Design review of a minibinder against a Carboxydothermus DUF3786 protein

A phenylalanine on a helix near the N-terminus marks this site on the target, a DUF3786 domain-containing protein from Carboxydothermus. Aliphatic and charged side chains share that helix, and neighboring loops complete the surface. All structures and binding outcomes here were computed, and none was measured.

Target sequence: MSPFKNALKEFIFYAGRHRIAERTGGKLCGDKIYLKYLGQNIYFDLTRFTFSSLKLDEFDKTLIIRYFYQASGFPPKNRWLSFLDLPEGMHHYQPFIYEALKPLAEKAFLPERLSSLNAVKLAFGSESYQIYPLPRLPLAVIKWDNQKSQVLFDQVCLSYLKTVDLYVLGIKTVNYLTGGI

Starting binder, 66 residues: MLRRRKAFQLMALYFADSDDAESQRKAREVSRLLSSGRTSRRKFRKYYRYFKKNFGKKAKDFRRLR

Computed backbone of the complex, before any changes:
Amino acid sequence: MSPFKNALKEFIFYAGRHRIAERTGGKLCGDKIYLKYLGQNIYFDLTRFTFSSLKLDEFDKTLIIRYFYQASGFPPKNRWLSFLDLPEGMHHYQPFIYEALKPLAEKAFLPERLSSLNAVKLAFGSESYQIYPLPRLPLAVIKWDNQKSQVLFDQVCLSYLKTVDLYVLGIKTVNYLTGGI
Amino acid sequence: MLRRRKAFQLMALYFADSDDAESQRKAREVSRLLSSGRTSRRKFRKYYRYFKKNFGKKAKDFRRLR
């Protein structure tokens, strides 16, 4: 059974439709949960188990479903964790460097994409922002210089997603902000 | 009612995961029942009979429904 299908099975067991809306920053309308994901307003159909967007790949879908059934509802902790601070973060760190940190250091942010993630400027490095790739998950993206960068996760992120999904989210966030697809 | 809808969703998931043509047809039928709200007890017995016959080892998952 694929990772996505396994996530849907867990969703069936654990998810309460009203609790999902309350805890995720999504909105329940009929049989649909509306959510802002990487700057795009999407919905998940609770009857058909389908997403509104054809641009979402299997990693997006799996991550969003896990976000739905794992969401704590807790507010931000206002404490930043690096990727290496995440449980088992070292296991994924090399791919994270090449897929997220290198592009983040080298490529300019697209201003409209920053705005779409509710960016607030931070005082780190040469350029940095707090952003919301998902409604309850603040990340920081930092350009220290043209060779060194960082993605930080609010500590609350671990109460919504595990490291394997935060890895995916970090990569997709950087790609979105820097003009990737 | 809530448990019955979840039970239909679980069956549809397993039916759609199968490469068997009959199971694929059953997945589409259950999806339409879910969309139309026609998830009656009588319909449940029909699809559960097929599920037990063809996916019996997965029946333990129904104990996890609330």

At the start, binder helix 1 lay against target K5, L8, K9, I12 and F13, while helix 4 and the tail also met F13. Each design was compared with its parent, the best design up to that point.

The first design carried L65I in the binder's tail, and predicted affinity rose. Both side chains rested against target F13, while binder Q9 gained a hydrogen bond to the backbone of target T47. The different branching may have adjusted how the binder sat. L65I was kept.

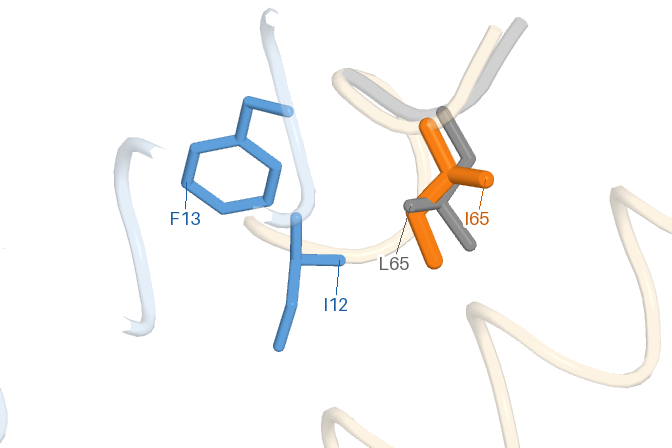
L65I beside target I12 and F13, with the old side chain gray, the new one orange and target residues blue. These views use one predicted model apiece and draw its polar contacts as dashes; the discussion ignores those that don't recur across predictions.

According to the model, L34F in helix 2 likely diminished binding. The ring lay against target T47, which leucine had only grazed, but binder Q9 lost its bond to the T47 backbone. The added bulk may have disturbed that loop's fit. The parent stayed.

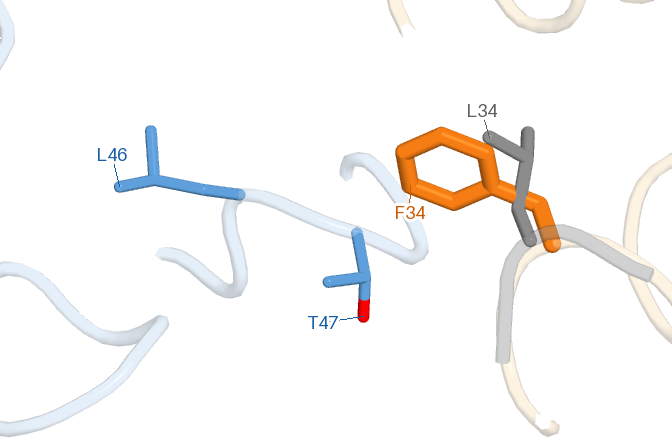
L34F beside target L46 and T47.

Placed in the parent, R64Y in helix 4 seemed strongly unfavorable to predicted binding. Arginine had formed a salt bridge with target E10, leaned on target F13 and hydrogen-bonded to target Y14. The variant could not be placed reliably and was dropped. Tyrosine probably could not replace a long side chain ending in a positive charge.

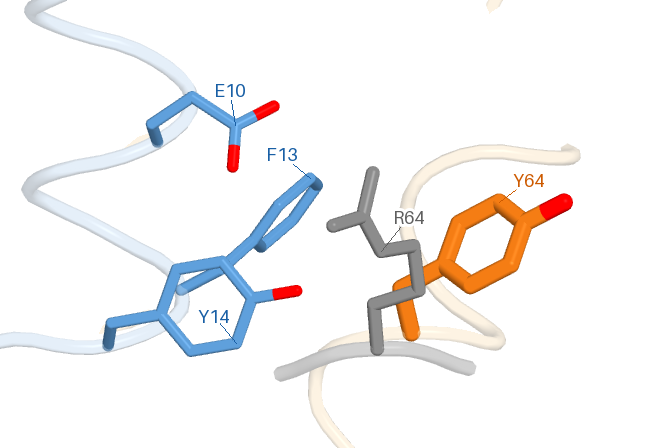
R64Y beside target E10, F13 and Y14.

Helix 1 was changed by K6V, and a large impairment of modelled binding followed. Lysine had lain against target I12 and hydrogen-bonded to the backbone of I12 and A15. Valine, short and without a side-chain donor, only brushed target I12 and F13. New contacts elsewhere apparently did not compensate, and the parent stayed.

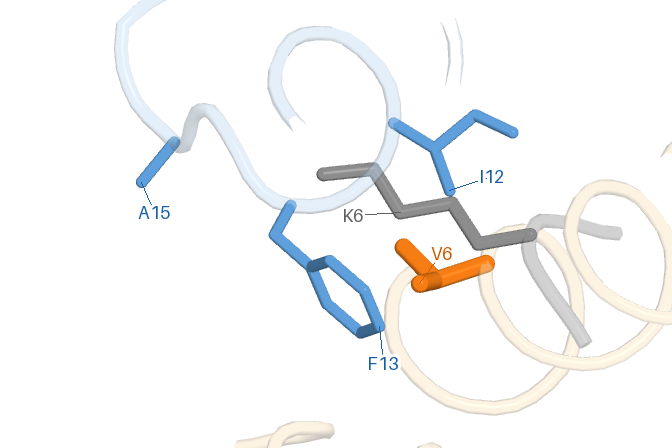
K6V beside target I12, F13 and A15.

With R64E on the binder, predicted affinity fell far below the parent's. No dependable complex emerged, and the mutation was discarded. Glutamate put a negative charge where arginine had paired with target E10, plausibly turning attraction into repulsion.

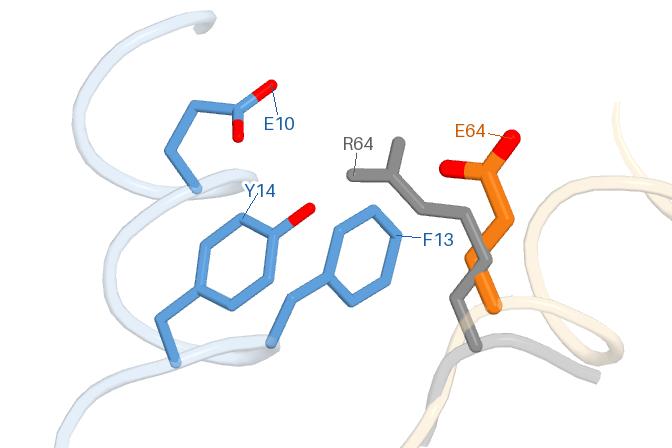
R64E beside target E10, F13 and Y14.

The model indicated that A59V in helix 4 likely enhanced binding. Neither residue touched the target consistently, although the backbone of binder A16 gained a hydrogen bond to target K5. The effect was presumably indirect, perhaps through the binder's own packing. A59V was carried forward.

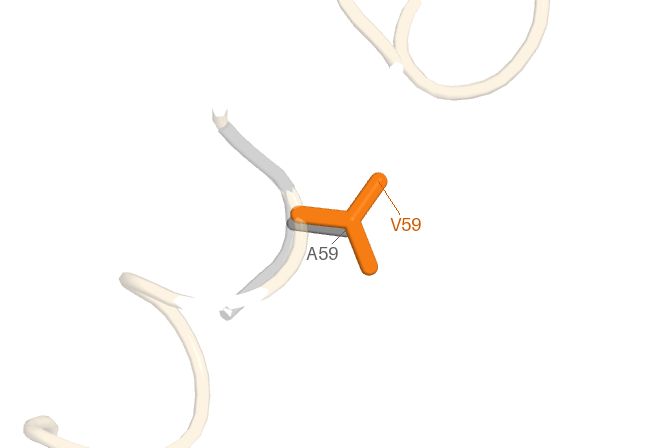
A59V, with no target residue near enough to draw.

Together, Y14F and L34I appeared highly unfavorable to computed binding. Binder Y14 in helix 1 had rested on target M1 and K9, and binder L34 had skimmed target T47. With no trustworthy pose, the loss of the hydroxyl could not be separated from the change in branching. The pair was dropped.

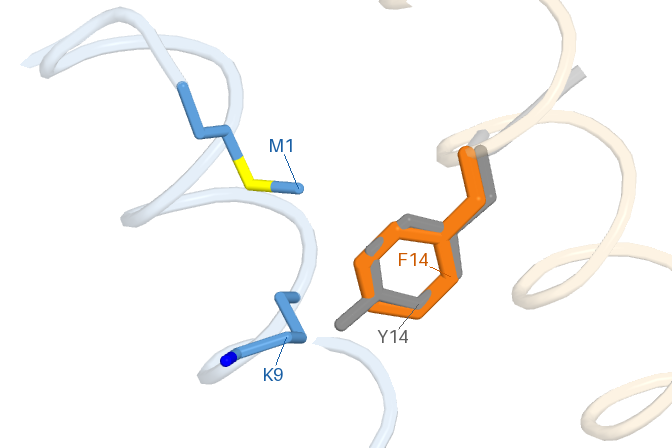
Y14F beside target M1 and K9.

Helix 2 was altered by S35E, with no net effect on predicted binding. Serine had made glancing contact with target T47 and R48. Glutamate lay along R48 and formed a salt bridge with it, but binder Q9 lost its bond to T47, possibly cancelling the gain. The parent stayed.

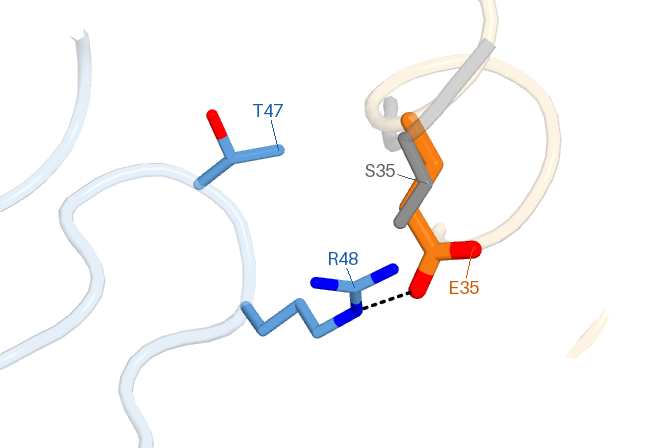
S35E beside target T47 and R48.

The next design combined A16G and L34I, and predicted affinity increased. In helix 1, glycine preserved the backbone hydrogen bond to target K5, while isoleucine met target T47 more fully than leucine had. Neither mutation was tested alone, and both were kept. That L34I was tolerated here pointed to Y14F as the likelier problem in the earlier pair.

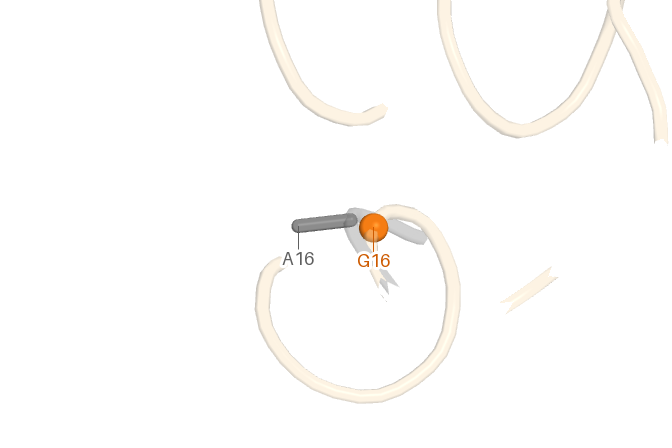
A16G, with no target residue near enough to draw.

By the model's account, Q9L with D17Q, both in helix 1, likely weakened binding. Leucine contacted target I12 and F49 but could not make glutamine's hydrogen bonds to the backbone of target L46 and T47. Binder Q17 still touched target K5, without aspartate's salt bridge or its contact with target M1. Either loss could have mattered, and neither mutation was kept.

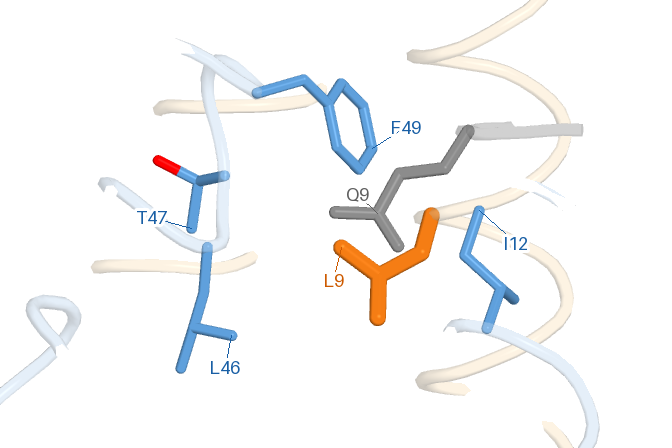
Q9L beside target I12, L46, T47 and F49.

Introducing Q9R and R64S seemed very unfavorable to modelled binding. The pair removed both the glutamine that held the backbone of target L46 and T47 and the arginine that paired with target E10. No convincing pose remained to show which mattered more, and the parent stayed.

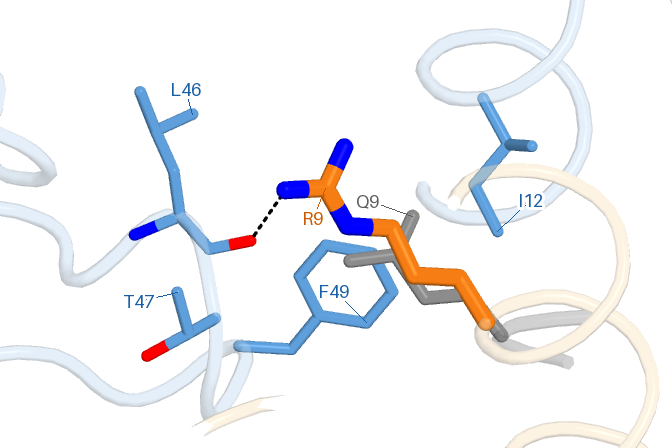
Q9R beside target I12, L46, T47 and F49.

The tail was changed by I65V, and predicted binding was greatly impaired. Valine, a carbon smaller, lost steady contact with target F13, suggesting that this position needed the reach of leucine or isoleucine. Binder Q9 also let go of target T47, and binder Y14 of target K9. Isoleucine was retained.

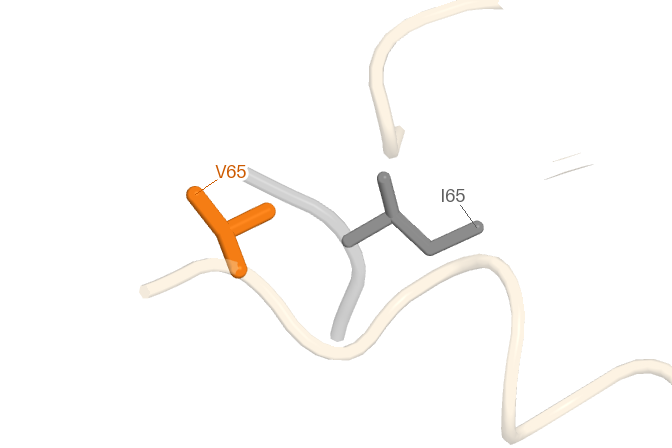
I65V, with the old binder laid onto the new pose and no target residue near enough to draw.

In the design bearing R64Y and R66D, computed affinity dropped steeply. Tyrosine kept contact with target F13 but lost arginine's polar bonds to target E10 and Y14. In the tail, aspartate gave up a faint contact with F13. R64Y had already done poorly alone, so the share due to R66D was unclear. Both were discarded.

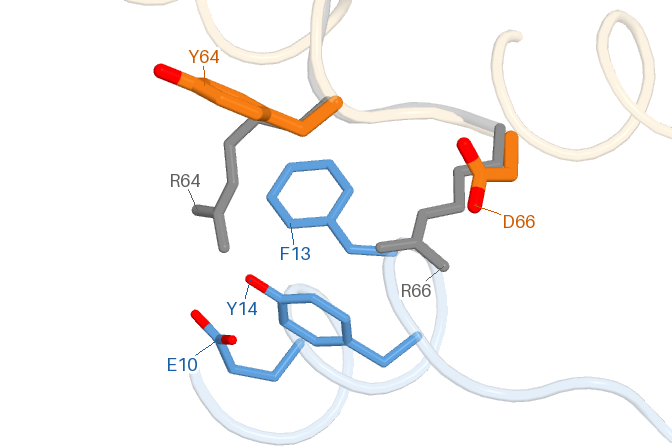
R64Y and R66D with target E10, F13 and Y14.

The model suggested that R5H with D61S likely diminished binding a great deal. Binder R5 in helix 1 had sat near the like charge of target R17, and binder D61 in helix 4 had touched target F13. Any relief of repulsion was apparently outweighed, but no reliable complex was available to show how. The parent stayed.

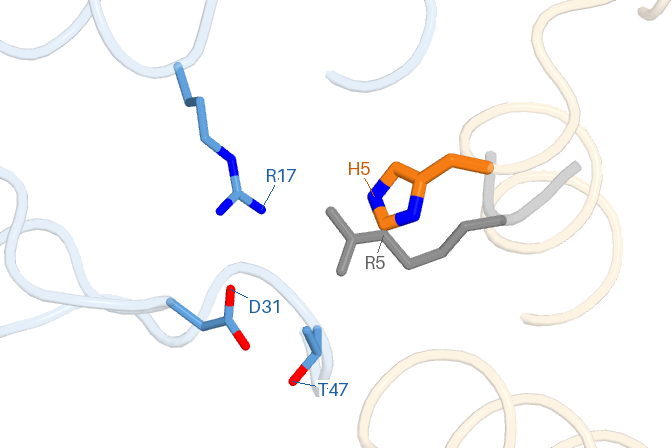
R5H beside target R17, D31 and T47.

On its own, D61H appeared strongly unfavorable to predicted binding. Histidine kept the contact with target F13 and added one with target K9, but binder L10 and Y14 lost theirs with K9, and binder Q9 lost its bond to target T47. The ring may have displaced helix 1, or the missing negative charge near K9 may have mattered. Aspartate was retained.

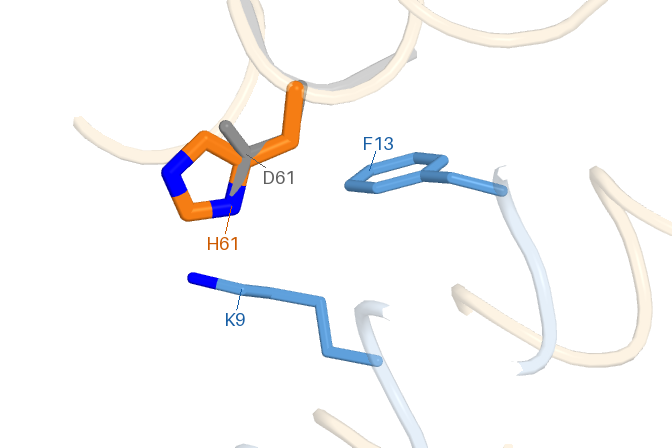
D61H beside target K9 and F13.

The binder was modified by S35T and D61V, and modelled binding suffered badly. Serine had lain against target R48 and aspartate against target F13. The variant found no credible pose and was dropped. The result fitted a preference for aspartate at 61, though S35T could have contributed.

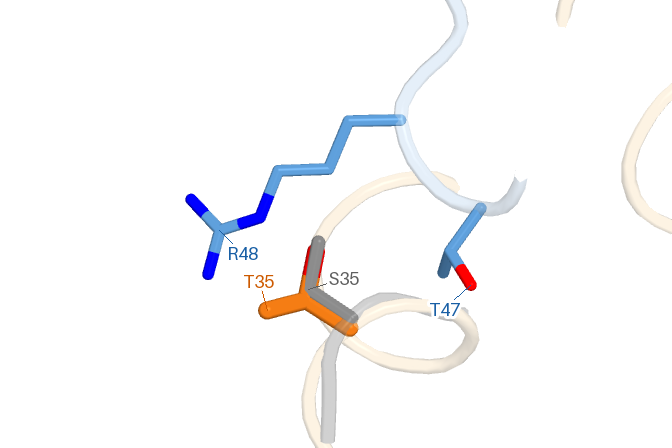
S35T beside target T47 and R48, with the variant laid onto the earlier design's pose.

With R66Y at the binder's C-terminus, predicted affinity decreased sharply. Arginine had only brushed target F13, and tyrosine made no lasting contact. The contacts did not explain so large a loss, and the parent stayed.

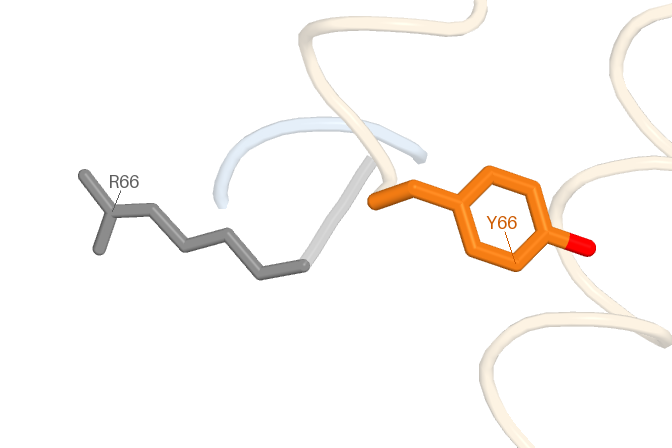
R66Y, with the old binder laid onto the new pose and no target residue near enough to draw.

Going by the model, L13I with K60E likely enhanced binding. In helix 1, leucine had touched target L8, K9 and I12, whereas isoleucine kept L8 and K9 and exchanged I12 for M1 and F49. Position 60 in helix 4 had no steady contact before or after, and binder R64 lost its hydrogen bond to target Y14. Repacking at position 13 was a plausible cause, but an indirect effect of K60E could not be excluded. Both were kept.

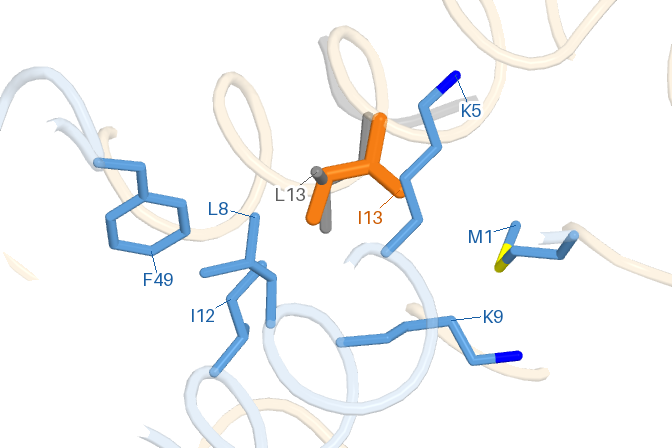
L13I among target M1, K5, L8, K9, I12 and F49.

That design was the best overall, carrying L13I, A16G, L34I, A59V, K60E and L65I. It was predicted to bind far better than the start, with a confidently modelled interface.

Final sequence: MLRRRKAFQLMAIYFGDSDDAESQRKAREVSRLISSGRTSRRKFRKYYRYFKKNFGKKVEDFRRIR

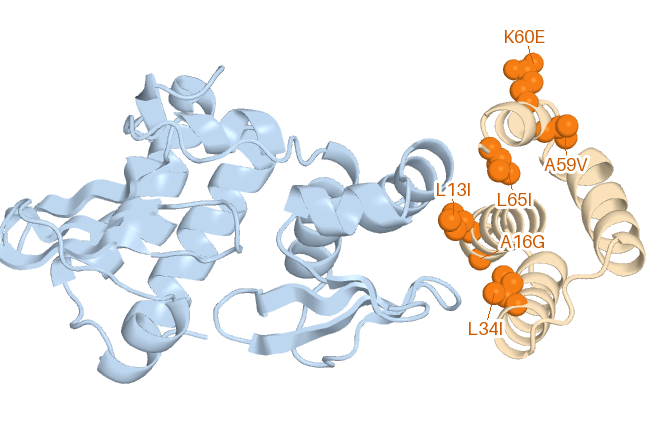
The whole final complex, with the target pale blue, the binder pale orange and side chains that differ from the start as orange spheres.

Overall, the predictions favored a binder that surrounded target F13 and paired with the charges beside it. Binder L10, D61, R64 and I65 enclosed the ring, with D61 forming a salt bridge to target K9 and R64 to target E10. Every design that replaced D61 or R64 fared far worse. Position 65 did best with isoleucine, and position 66 with arginine, the latter for unclear reasons.

Along helix 1, the predictions favored polar side chains that reached the target's backbone, with binder K6 bonding to target I12 and binder Q9 to target L46 and T47. The best design also set an aliphatic residue at 13 against target L8 and F49, tyrosine at 14 against target M1 and K9, and aspartate at 17 against target K5, while isoleucine at 34 in helix 2 met target T47. The support for these choices, apart from K6, came only from paired mutations.

The predictions argued against shortening 6 or 65 to valine, putting rings at 34 or 61, and removing or reversing the charge at 64. An added contact brought no predicted gain when the hydrogen bond from binder Q9 to the backbone of target T47 was lost along with it.